Substitutions in an antibody Fv directed at a HutD family protein

Target, a HutD family protein from Micrococcaceae: MPKPSGFKVVHPARLSRMRWANGGGATREIGIGFRDAPHTAGYAWRLSLAELTRAADFSLLPGIDRIFTLASPGPLTLSINGVQRTLELGQAVEFTGEAKVQVALLTAGPQLGLNLMTHRSISAGAVLTARRNGRLQLDPRAGVVAATVLAGRATLTGDRRLTDLATLILGSEVEELHAEDCLLAVTTIHSD

Starting Fv: VH: QVQLVQSGAEVKKPGASVKLSCKASGFNVKFSYISWVRQAPGQGLEWMGEIKISDLKPNYAQKFQGRVTITADTSTSTAYMELSSLRSEDTAVYYCARGRLISPFVGNILGILVIRSWGQGTLVTVSS VL: DIQMTQSPSSLSASVGDKVTITCHASQGISEALAWYQQKPGKAPKPLIYAASNLQSGVPSRFSGGGSGADYTLTISSLQPEDFATYYCQQGLSRPYTFGQGTKVEIK

Predicted complex (target, then binder):
């Protein structure tokens, strides 16, 4: 088979949790993409779901740009190079991998964050959130690589349901979702 | 954070030209557009044009076509805007702004402009 | 060119008020709409992109909405630092035109 033209659906409940060394959270890896061919250090983008359980520092990731989108009910407060940022569900903050980032305020229970990482020399990324009903088209030629259900539900052809932070990872084809009061986070990547 | 630092204020006579600079620092400049936007005293914002950093191709508002030239030097991460044949109506604060195109949910639209940051502005005064 | 018309041109409000500003495009712009805040002598500050997405560091009392040709900026509970001029901008097609601005003043 040539490179698959189809999509992949990732359910976070089926992913391995990688606990952080500092004990403040865990990470589930949702997907990774490359501009050309897989490289040990040259990915174009990585998407993960972070679980935050207490105040802790984020790891430094030199050469990486990051977008953190709150994927659980807010508020969540982050300190980014000493500046406080408070997020509600679906809101995002952008920072460099060199930035000092700490969880400054954590409500009861685990908080979840959708974390987009892009290799600065290879690509630039964006996460666009919106609440939608009805049919949506996601086009990889427009740079769309993934769509994550933050709230509500979406359905693909063949009655594939996406809820509970499921992520549709696009192949080379346009995909259509039927959204039902769905708060959707769409990840796009631009490369040279 | 991307920072945009602009050159200092200019005083010019009618008929002269001005060339302003906008130095970008921070991450992800390679994939950016640098836009130039002006604001006359007491007036609103007016988009003049842009340059795409990855290919150095400018686009200009028709109103300024023929008078404006937008360039960039990627080795110094600096964009430039030159406006010729100045008149008193060109008195304004000139801003550079950094943004990029992002893909919307609507699949038939290839990108929308999102501006993330603005320079501090450069006052250009055109008077006899 | 896409013409952007803001309404109202100015308004007076008190701290704690809910404020709504509208922006009308001369054609549909597919949610390619941004909002900016500008204080005297300062550069514009990005608030909202893609109609409803908050820029980094913008307080949650700001929200955006709308579709097609008609968009809104809402401040749910006005604070002293929110007295400023607000601009919309369409980001769909060049030239990326701005609205005329809406000045929000203390009552």
């Amino acid at each position: 088979m040539p490179k698959p033209s189809g999509f992949k659906v990732v359910h976070p409940a089926r992913l391995s949790r990688m606990r952080w060394a500092n004990g403040g959270g865990a990470t589930r890896e949702i997907g990774i993409g490359f501009r050309d061919a897989p490289h040990t250090a040259g990915y174009a983008w990585r998407l993960s779901l972070a679980e935050l359980t207490r105040a802790a520092d984020f790891s430094l990731l030199p050469g990486i740009d990051r977008i953190f989108t709150l994927a659980s009910p807010g508020p969540l407060t982050l300190s980014i190079n000493g500046v406080q940022r408070t997020l509600e569900l679906g809101q995002a903050v952008e920072f460099t991998g060199e930035a000092k980032v700490q969880v400054a305020l954590l409500t009861a229970g685990p908080q979840l964050g959708l974390n987009l990482m892009t290799h600065r020399s290879i690509s630039a990324g964006a996460v666009l959130t919106a609440r939608r009903n009805g049919r949506l088209q996601l086009d990889p030629r427009a740079g769309v690589v993934a769509a994550t259900v933050l709230a509500g539900r979406a359905t693909l052809t063949g009655d594939r349901r996406l809820t509970d932070l499921a992520t549709l990872i696009l192949g080379s084809e346009v995909e259509e979702l039927h959204a039902e009061d769905c708060l959707l986070a769409v990840t796009t990547i631009h490369s040279d | 954070q991307v920072q945009l630092v602009q050159s200092g204020a200019e005083v010019k006579k009618p008929g002269a030209s001005v060339k302003l600079s906008c130095k970008a620092s921070g991450f992800n400049v390679k994939f950016s557009y640098i836009s130039w936007v002006r604001q006359a005293p007491g007036q609103g914002l007016e988009w003049m044009g842009e340059i795409k950093i990855s290919d150095l191709k400018p686009n200009y508002a028709q109103k300024f076509q023929g008078r404006v030239t937008i360039t960039a030097d990627t080795s110094t991460s600096t964009a430039y805007m030159e406006l010729s044949s100045l008149r008193s109506e060109d008195t304004a604060v000139y801003y550079c702004a950094r943004g990029r195109l992002i893909s919307p949910f609507v699949g038939n639209i290839l990108g929308i402009l999102v501006i993330r940051s603005w320079g501090q502005g450069t006052l250009v005064t055109v008077s006899s | 060119d896409i013409q952007m018309t803001q309404s109202p041109s100015s308004l007076s409000a008190s701290v704690g008020d809910k404020v709504t500003i509208t922006c009308h495009a001369s054609q549909g712009i597919s949610e390619a709409l941004a909002w900016y805040q500008q204080k005297p002598g300062k550069a514009p500050k990005p608030l909202i992109y893609a109609a409803s997405n908050l820029q980094s560091g913008v307080p949650s009392r700001f929200s955006g909405g709308g579709s097609g040709a008609d968009y809104t900026l809402t401040i749910s509970s006005l604070q002293p630092e929110d007295f400023a001029t607000y601009y919309c901008q369409q980001g769909l097609s060049r030239p990326y035109t701005f609205g005329q601005g809406t000045k929000v003043e203390i009552k």

Residues are numbered sequentially along each chain, not by an antibody scheme. Antibody residues are marked heavy or light, and all others belong to the target. All structures and effects described here were computed, with each design judged at its predicted interface, and none was measured.

The site centred on a target strand running from Ala124 to Ala130. CDR-H3 lay against it and reached Ala142, Val186 and His190, while the light chain met Leu128 and Thr129. CDR-H1 covered the loop residues Ile122, Ser123, Ser191 and Asp192. Glu94, Arg132 and Asp192 formed salt bridges with the antibody. Each variant was built on, and compared with, the best design so far, called the template.

(1) Heavy F105W + light S52I + light S56R was predicted to bind much more weakly than the starting Fv, which remained the template. Heavy Phe105, in CDR-H3, had rested on Leu128, Ala130, Arg132 and Val186. In CDR-L2, light Ser52 had grazed Thr129 and light Ser56 had lain against Val93. The variant could not be placed reliably on the target, so its contacts were unknown. Each new side chain was larger, making crowding a possible cause.

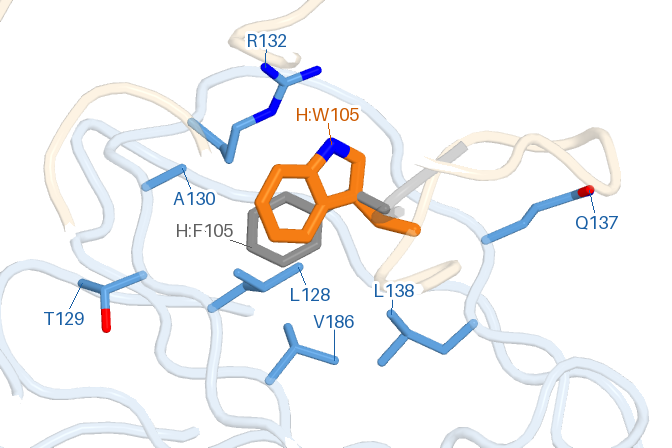
Heavy F105W near target Leu128, Ala130, Arg132 and Val186, with the old side chain in gray, the new one in orange and target residues in blue. Only one of the repeated predictions is pictured each time, with dashes for its possible hydrogen bonds; a bond that most other predictions lack is treated as absent in the text.

(2) Heavy F27Y + heavy F105D + light N53Y was also predicted to bind far more weakly and was dropped. Heavy Phe27, in CDR-H1, had touched Thr96, and light Asn53, in CDR-L2, had hydrogen-bonded to the Thr129 backbone. No dependable complex emerged. Aspartate at heavy 105 would bring a charge against the nonpolar Leu128, Ala130 and Val186, a likely penalty, although either tyrosine could have contributed.

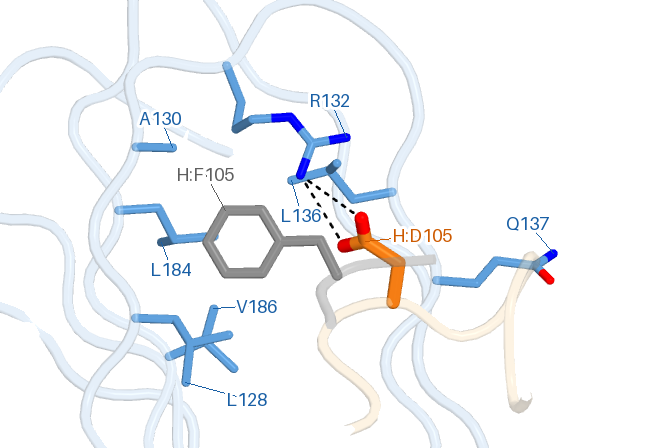
Heavy F105D beside target Leu128, Ala130, Arg132 and Val186.

(3) With heavy F31Y + heavy L101V + light E31S, predicted binding was much weaker, and the template stood. Heavy Phe31, in CDR-H1, had nestled among Ile122, Ser123, Ala124, Ser191 and Asp192, and the backbone of heavy Leu101, in CDR-H3, had hydrogen-bonded to His190. Light Glu31, in CDR-L1, had formed a salt bridge with Arg132, which serine cannot do. That loss, or an added hydroxyl in the close surroundings of heavy Phe31, may have mattered, but the variant's position was too uncertain to tell.

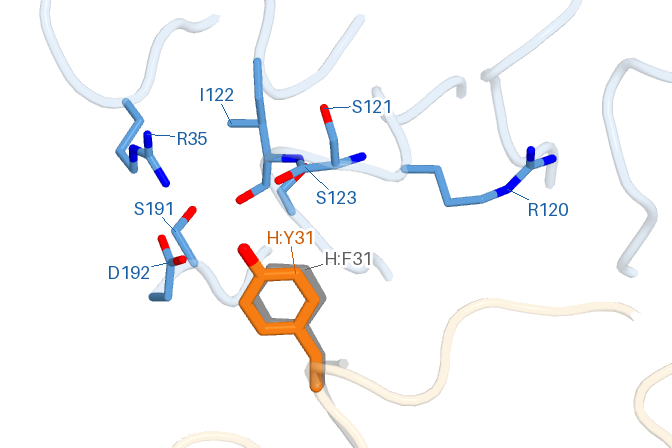
Heavy F31Y, with the variant laid onto the template's pose, among target Ile122, Ser123, Ser191 and Asp192.

(4) Heavy L101H + heavy F105I + heavy V106S, all in CDR-H3, was predicted to bind more tightly and became the template. Heavy Ile105 kept the packing on Leu128, Ala130 and Val186, gave up Arg132 and gained Thr129. Heavy His101 made no lasting contact, so the bond to His190 was lost, while heavy Ser106 brushed Gln137, where valine had made no steady contact. A branched aliphatic side chain may fit the nonpolar patch better than a flat ring, but the gain belonged to the three substitutions together.

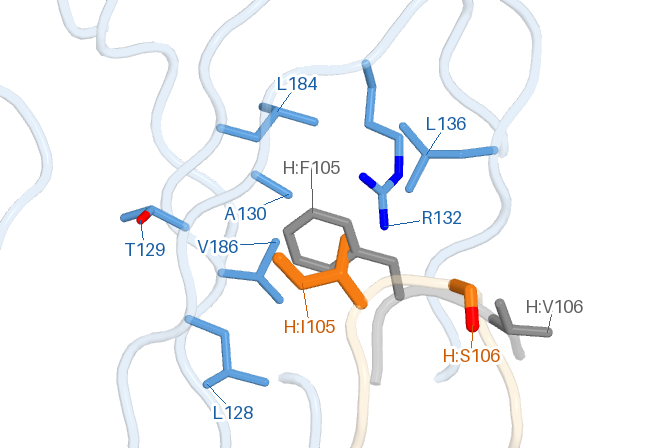
Heavy F105I + heavy V106S near target Leu128, Thr129, Ala130 and Val186.

(5) Heavy F31H + heavy R116L + light L54I was predicted to bind far more weakly than the new template and was set aside. Heavy Phe31 had by now added His190 to its partners, heavy Arg116 in CDR-H3 had paired with Glu94, and light Leu54 in CDR-L2 had leaned on Gln91. No trustworthy arrangement was found for the variant. Histidine is smaller and more polar than phenylalanine, and leucine cannot form a salt bridge, so either heavy substitution could have been costly.

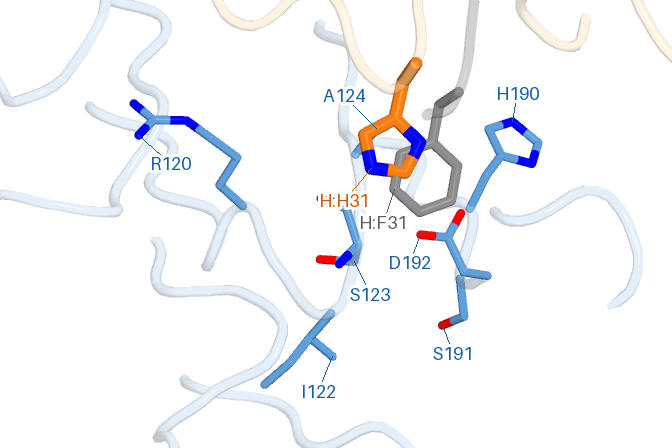
Heavy F31H among target Ile122, Ser123, Ala124, His190 and Asp192.

(6) For heavy P104S + heavy R116E + light S52Y, the prediction was again much weaker binding, leaving the template unchanged. Heavy Pro104 and light Ser52 had only skimmed Leu128 and Thr129, respectively. Glutamate at heavy 116 would face Glu94 with a like charge, turning attraction into repulsion, and removing the proline may have loosened CDR-H3. Both explanations remained inferences, since the complex could not be modelled with confidence.

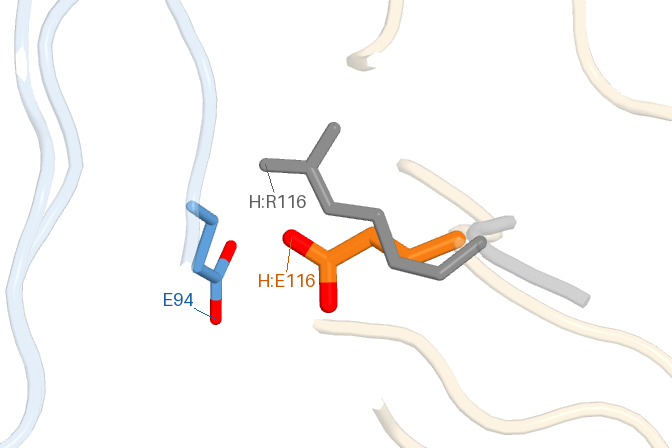
Heavy R116E opposite target Glu94.

(7) Heavy S103L + light A50M + light N53Q was predicted to bind much more weakly and was not kept. Heavy Ser103, in CDR-H3, had sat against Ala142 and hydrogen-bonded to its backbone. In CDR-L2, light Ala50 and light Asn53 had both touched Leu128, and the asparagine had bonded to the backbone and side chain of Thr129. The variant had no well-defined placement. Lengthening short side chains this close to the target may have held the surfaces apart.

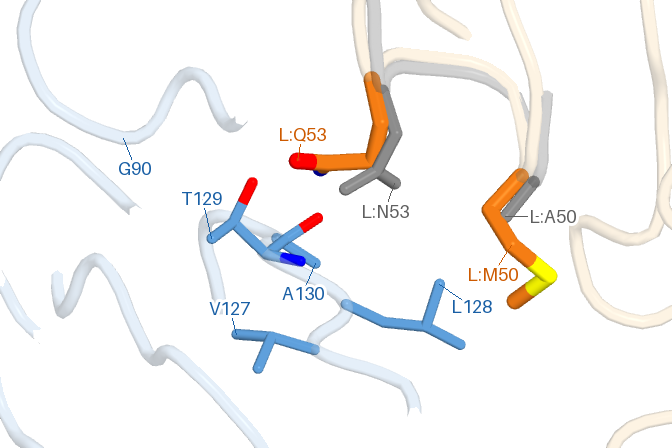
Light N53Q + light A50M, with the variant laid onto the template's pose, beside target Leu128 and Thr129.

(8) The single substitution heavy R116K was predicted to bind more tightly and gave the next template. Lysine formed a salt bridge with Glu94, as arginine had. Together with the leucine and glutamate variants, this suggested that the position needs a positive charge. The gain could be assigned to this substitution alone, although the contacts did not explain why lysine was preferred.

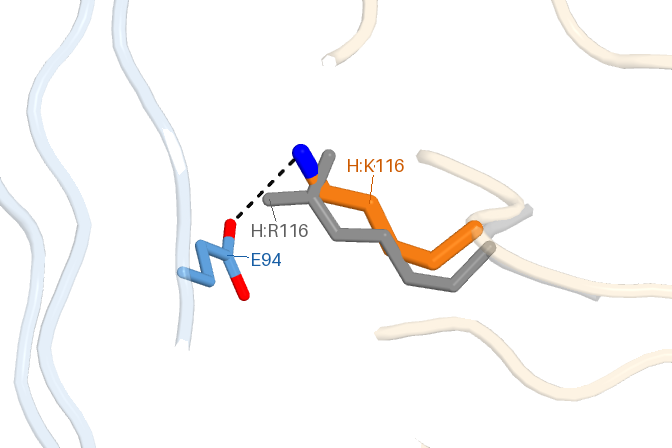
Heavy R116K opposite target Glu94.

(9) Heavy G99A + heavy S103A + heavy G111K, all in CDR-H3, was predicted to bind more tightly still and was carried forward. Heavy Ala103 stayed against Ala142 without serine's hydrogen bond, which therefore seemed dispensable. Heavy Lys111 lightly touched Ala142 and His190, where glycine had made no lasting contact. Heavy 99 stayed clear of the target before and after, and heavy Arg100 lost its packing on Ala124. These contacts hardly accounted for the gain; replacing two flexible glycines may have steadied the loop.

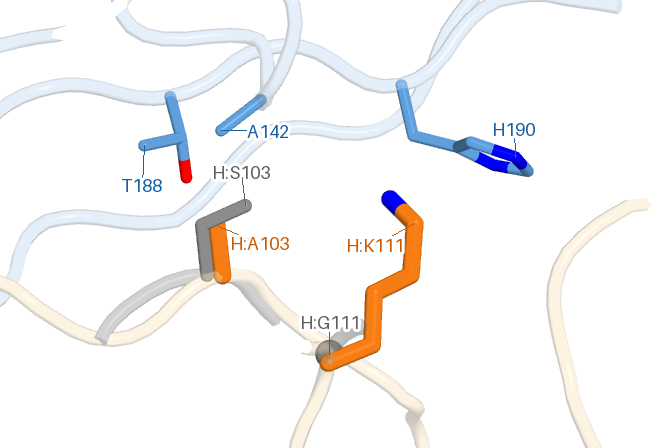
Heavy S103A + heavy G111K near target Ala142, Thr188 and His190.

(10) Heavy K30Y + light Y49S + light S56D was predicted to bind about as tightly as the template, which was retained. Heavy Lys30, in CDR-H1, had paired with Asp192 and bonded to the Ser121 backbone, though close to the like charge of Arg35; tyrosine merely grazed Asp192. At framework position light 49, serine kept little of tyrosine's packing on Leu128. Light Ala50 also left Leu128, and heavy Phe31 left Asp192. However, light Asp56 kept Val93 and added a salt bridge to Arg85, and the light Val58 backbone bonded to Gln91. Gains and losses apparently cancelled.

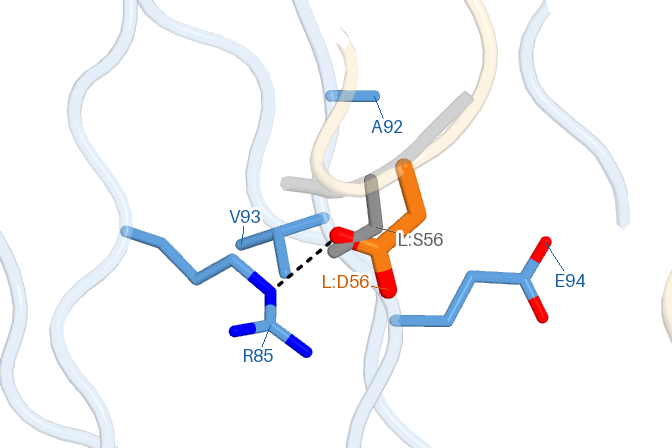
Light S56D beside target Arg85 and Val93.

(11) Heavy A103W + heavy K111N + light Y49L was predicted to bind far more weakly and was discarded. Heavy Trp103 extended beyond Ala142 to Thr188 and His190, but heavy Asn111 and light Leu49 held no steady contact, and heavy Ile102 came off Ala126. New interactions arose from heavy Asn28 to the Ser123 backbone, heavy Arg98 to Glu94, and light Ser56 to the Ala92 backbone. The bulky tryptophan may have shifted the Fv, trading packing on the central strand for less useful contacts.

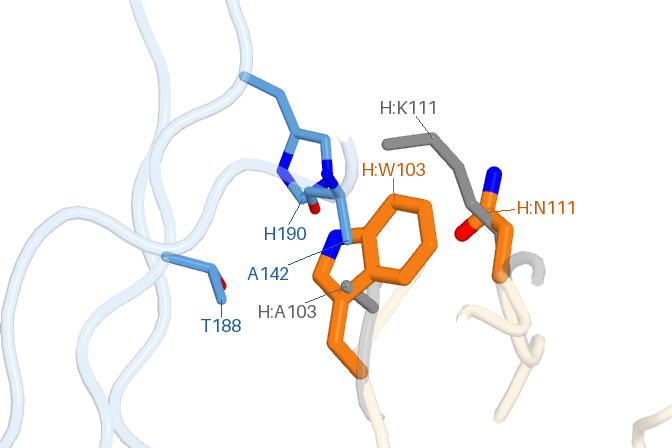
Heavy A103W + heavy K111N near target Ala142, Thr188 and His190.

(12) Heavy K52D + heavy I105L + light N53Q was predicted to bind more weakly, so the template was kept. Heavy Lys52, in CDR-H2, had just reached His190, and aspartate did not. Heavy Leu105 retained Leu128, Ala130 and Val186 but lost Thr129. Light Gln53 kept Leu128 and the bond to the Thr129 backbone, but not the bond to its side chain, and light Ala50 slipped off Leu128. Two conservative substitutions thus each loosened the hold on Thr129, a plausible source of the decline.

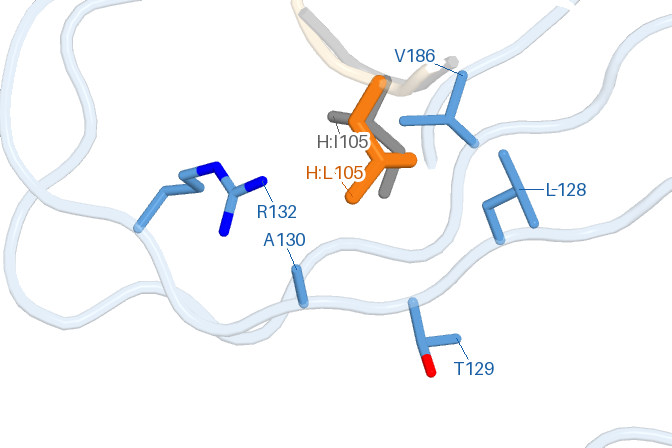
Heavy I105L beside target Leu128, Thr129, Ala130 and Val186.

(13) Much weaker binding was predicted for heavy I105V + heavy G107K + light E31W, which was not adopted. The shorter heavy Val105 kept Val186 and met Leu136 but lost Leu128, Thr129 and Ala130. Heavy Lys107, in CDR-H3, lay on Gln137, where glycine had skirted Gln137 and Asp139. Light Trp31 packed against Arg132 in place of the salt bridge, and light Ser56 left Val93. A new bond from light Tyr49 to the Val127 backbone apparently could not offset the lost packing and charge pairing.

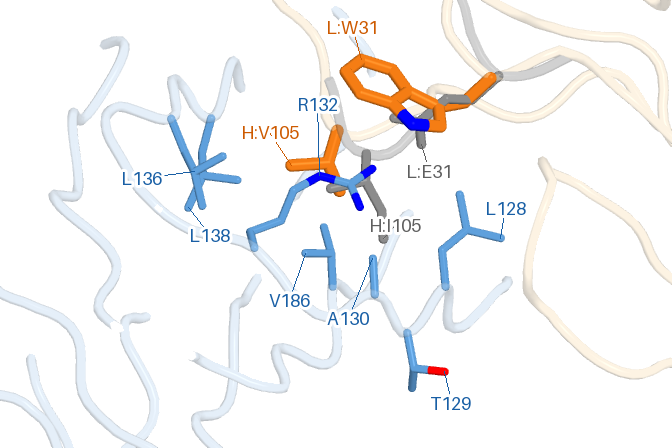
Heavy I105V + light E31W near target Leu128, Ala130, Arg132, Leu136 and Val186.

(14) Heavy N28D + heavy K52R + heavy I105T was predicted to bind far more weakly, and the template stayed. Heavy Asn28, in CDR-H1, had rested on Arg120 and hydrogen-bonded to its backbone, and heavy Lys52 had been only marginally in contact with His190. No credible complex was obtained. Aspartate lacks asparagine's side-chain hydrogen-bond donor, and threonine is shorter and more polar than isoleucine, so either could have undermined the fit.

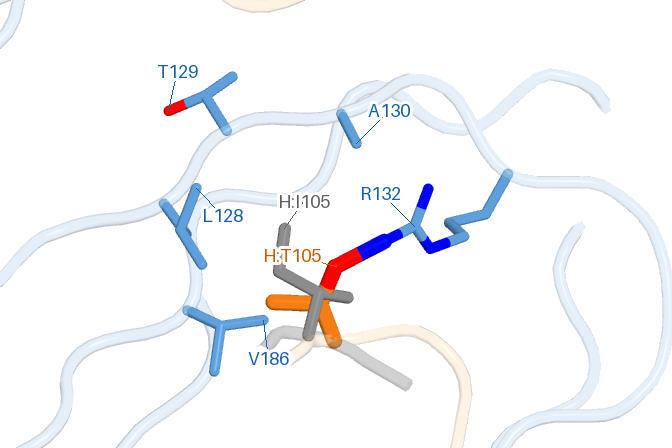
Heavy I105T beside target Leu128, Thr129, Ala130 and Val186.

The best design was variant 9, which had a confidently modelled interface and was predicted to bind much more tightly than the starting Fv. It carried heavy G99A + L101H + S103A + F105I + V106S + G111K + R116K, all in CDR-H3, with the light chain unchanged.

Final Fv: VH: QVQLVQSGAEVKKPGASVKLSCKASGFNVKFSYISWVRQAPGQGLEWMGEIKISDLKPNYAQKFQGRVTITADTSTSTAYMELSSLRSEDTAVYYCARARHIAPISGNILKILVIKSWGQGTLVTVSS VL: DIQMTQSPSSLSASVGDKVTITCHASQGISEALAWYQQKPGKAPKPLIYAASNLQSGVPSRFSGGGSGADYTLTISSLQPEDFATYYCQQGLSRPYTFGQGTKVEIK

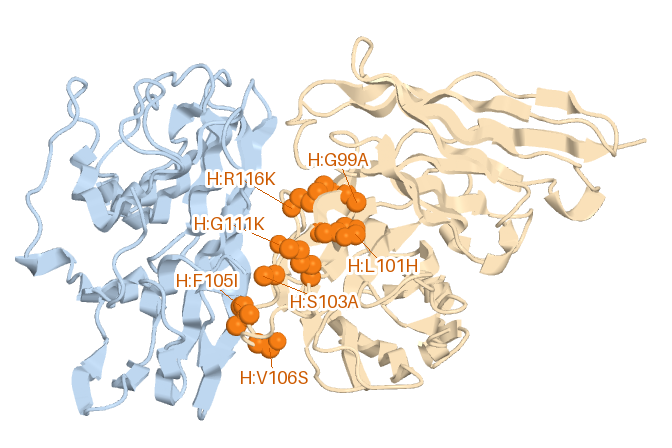
The whole final complex, with the target in pale blue, the antibody in pale orange and side chains that differ from the start as orange spheres.

The predictions favored close nonpolar packing on the target's central strand, flanked by matched charges. Isoleucine at heavy 105 covered Leu128, Thr129, Ala130 and Val186, supported at Leu128 by heavy Ile102, light Tyr49 and light Ala50. Light Asn53 supplied hydrogen bonds to Thr129, heavy Phe31 filled the space between Ile122 and Asp192, and a small residue at heavy 103 suited Ala142. Glu94 called for a positive partner at heavy 116, preferably lysine, and Arg132 for a negative one at light 31. The bridge from heavy Lys30 to Asp192 appeared more negotiable.

The predictions disfavored bulk at heavy 103, polar, shorter or oversized residues at heavy 105, more polar rings at heavy 31, longer residues at light 53, and loss of the charge pairs with Glu94 and Arg132. Only heavy R116K was tested alone, so the other preferences rested on patterns across combined substitutions.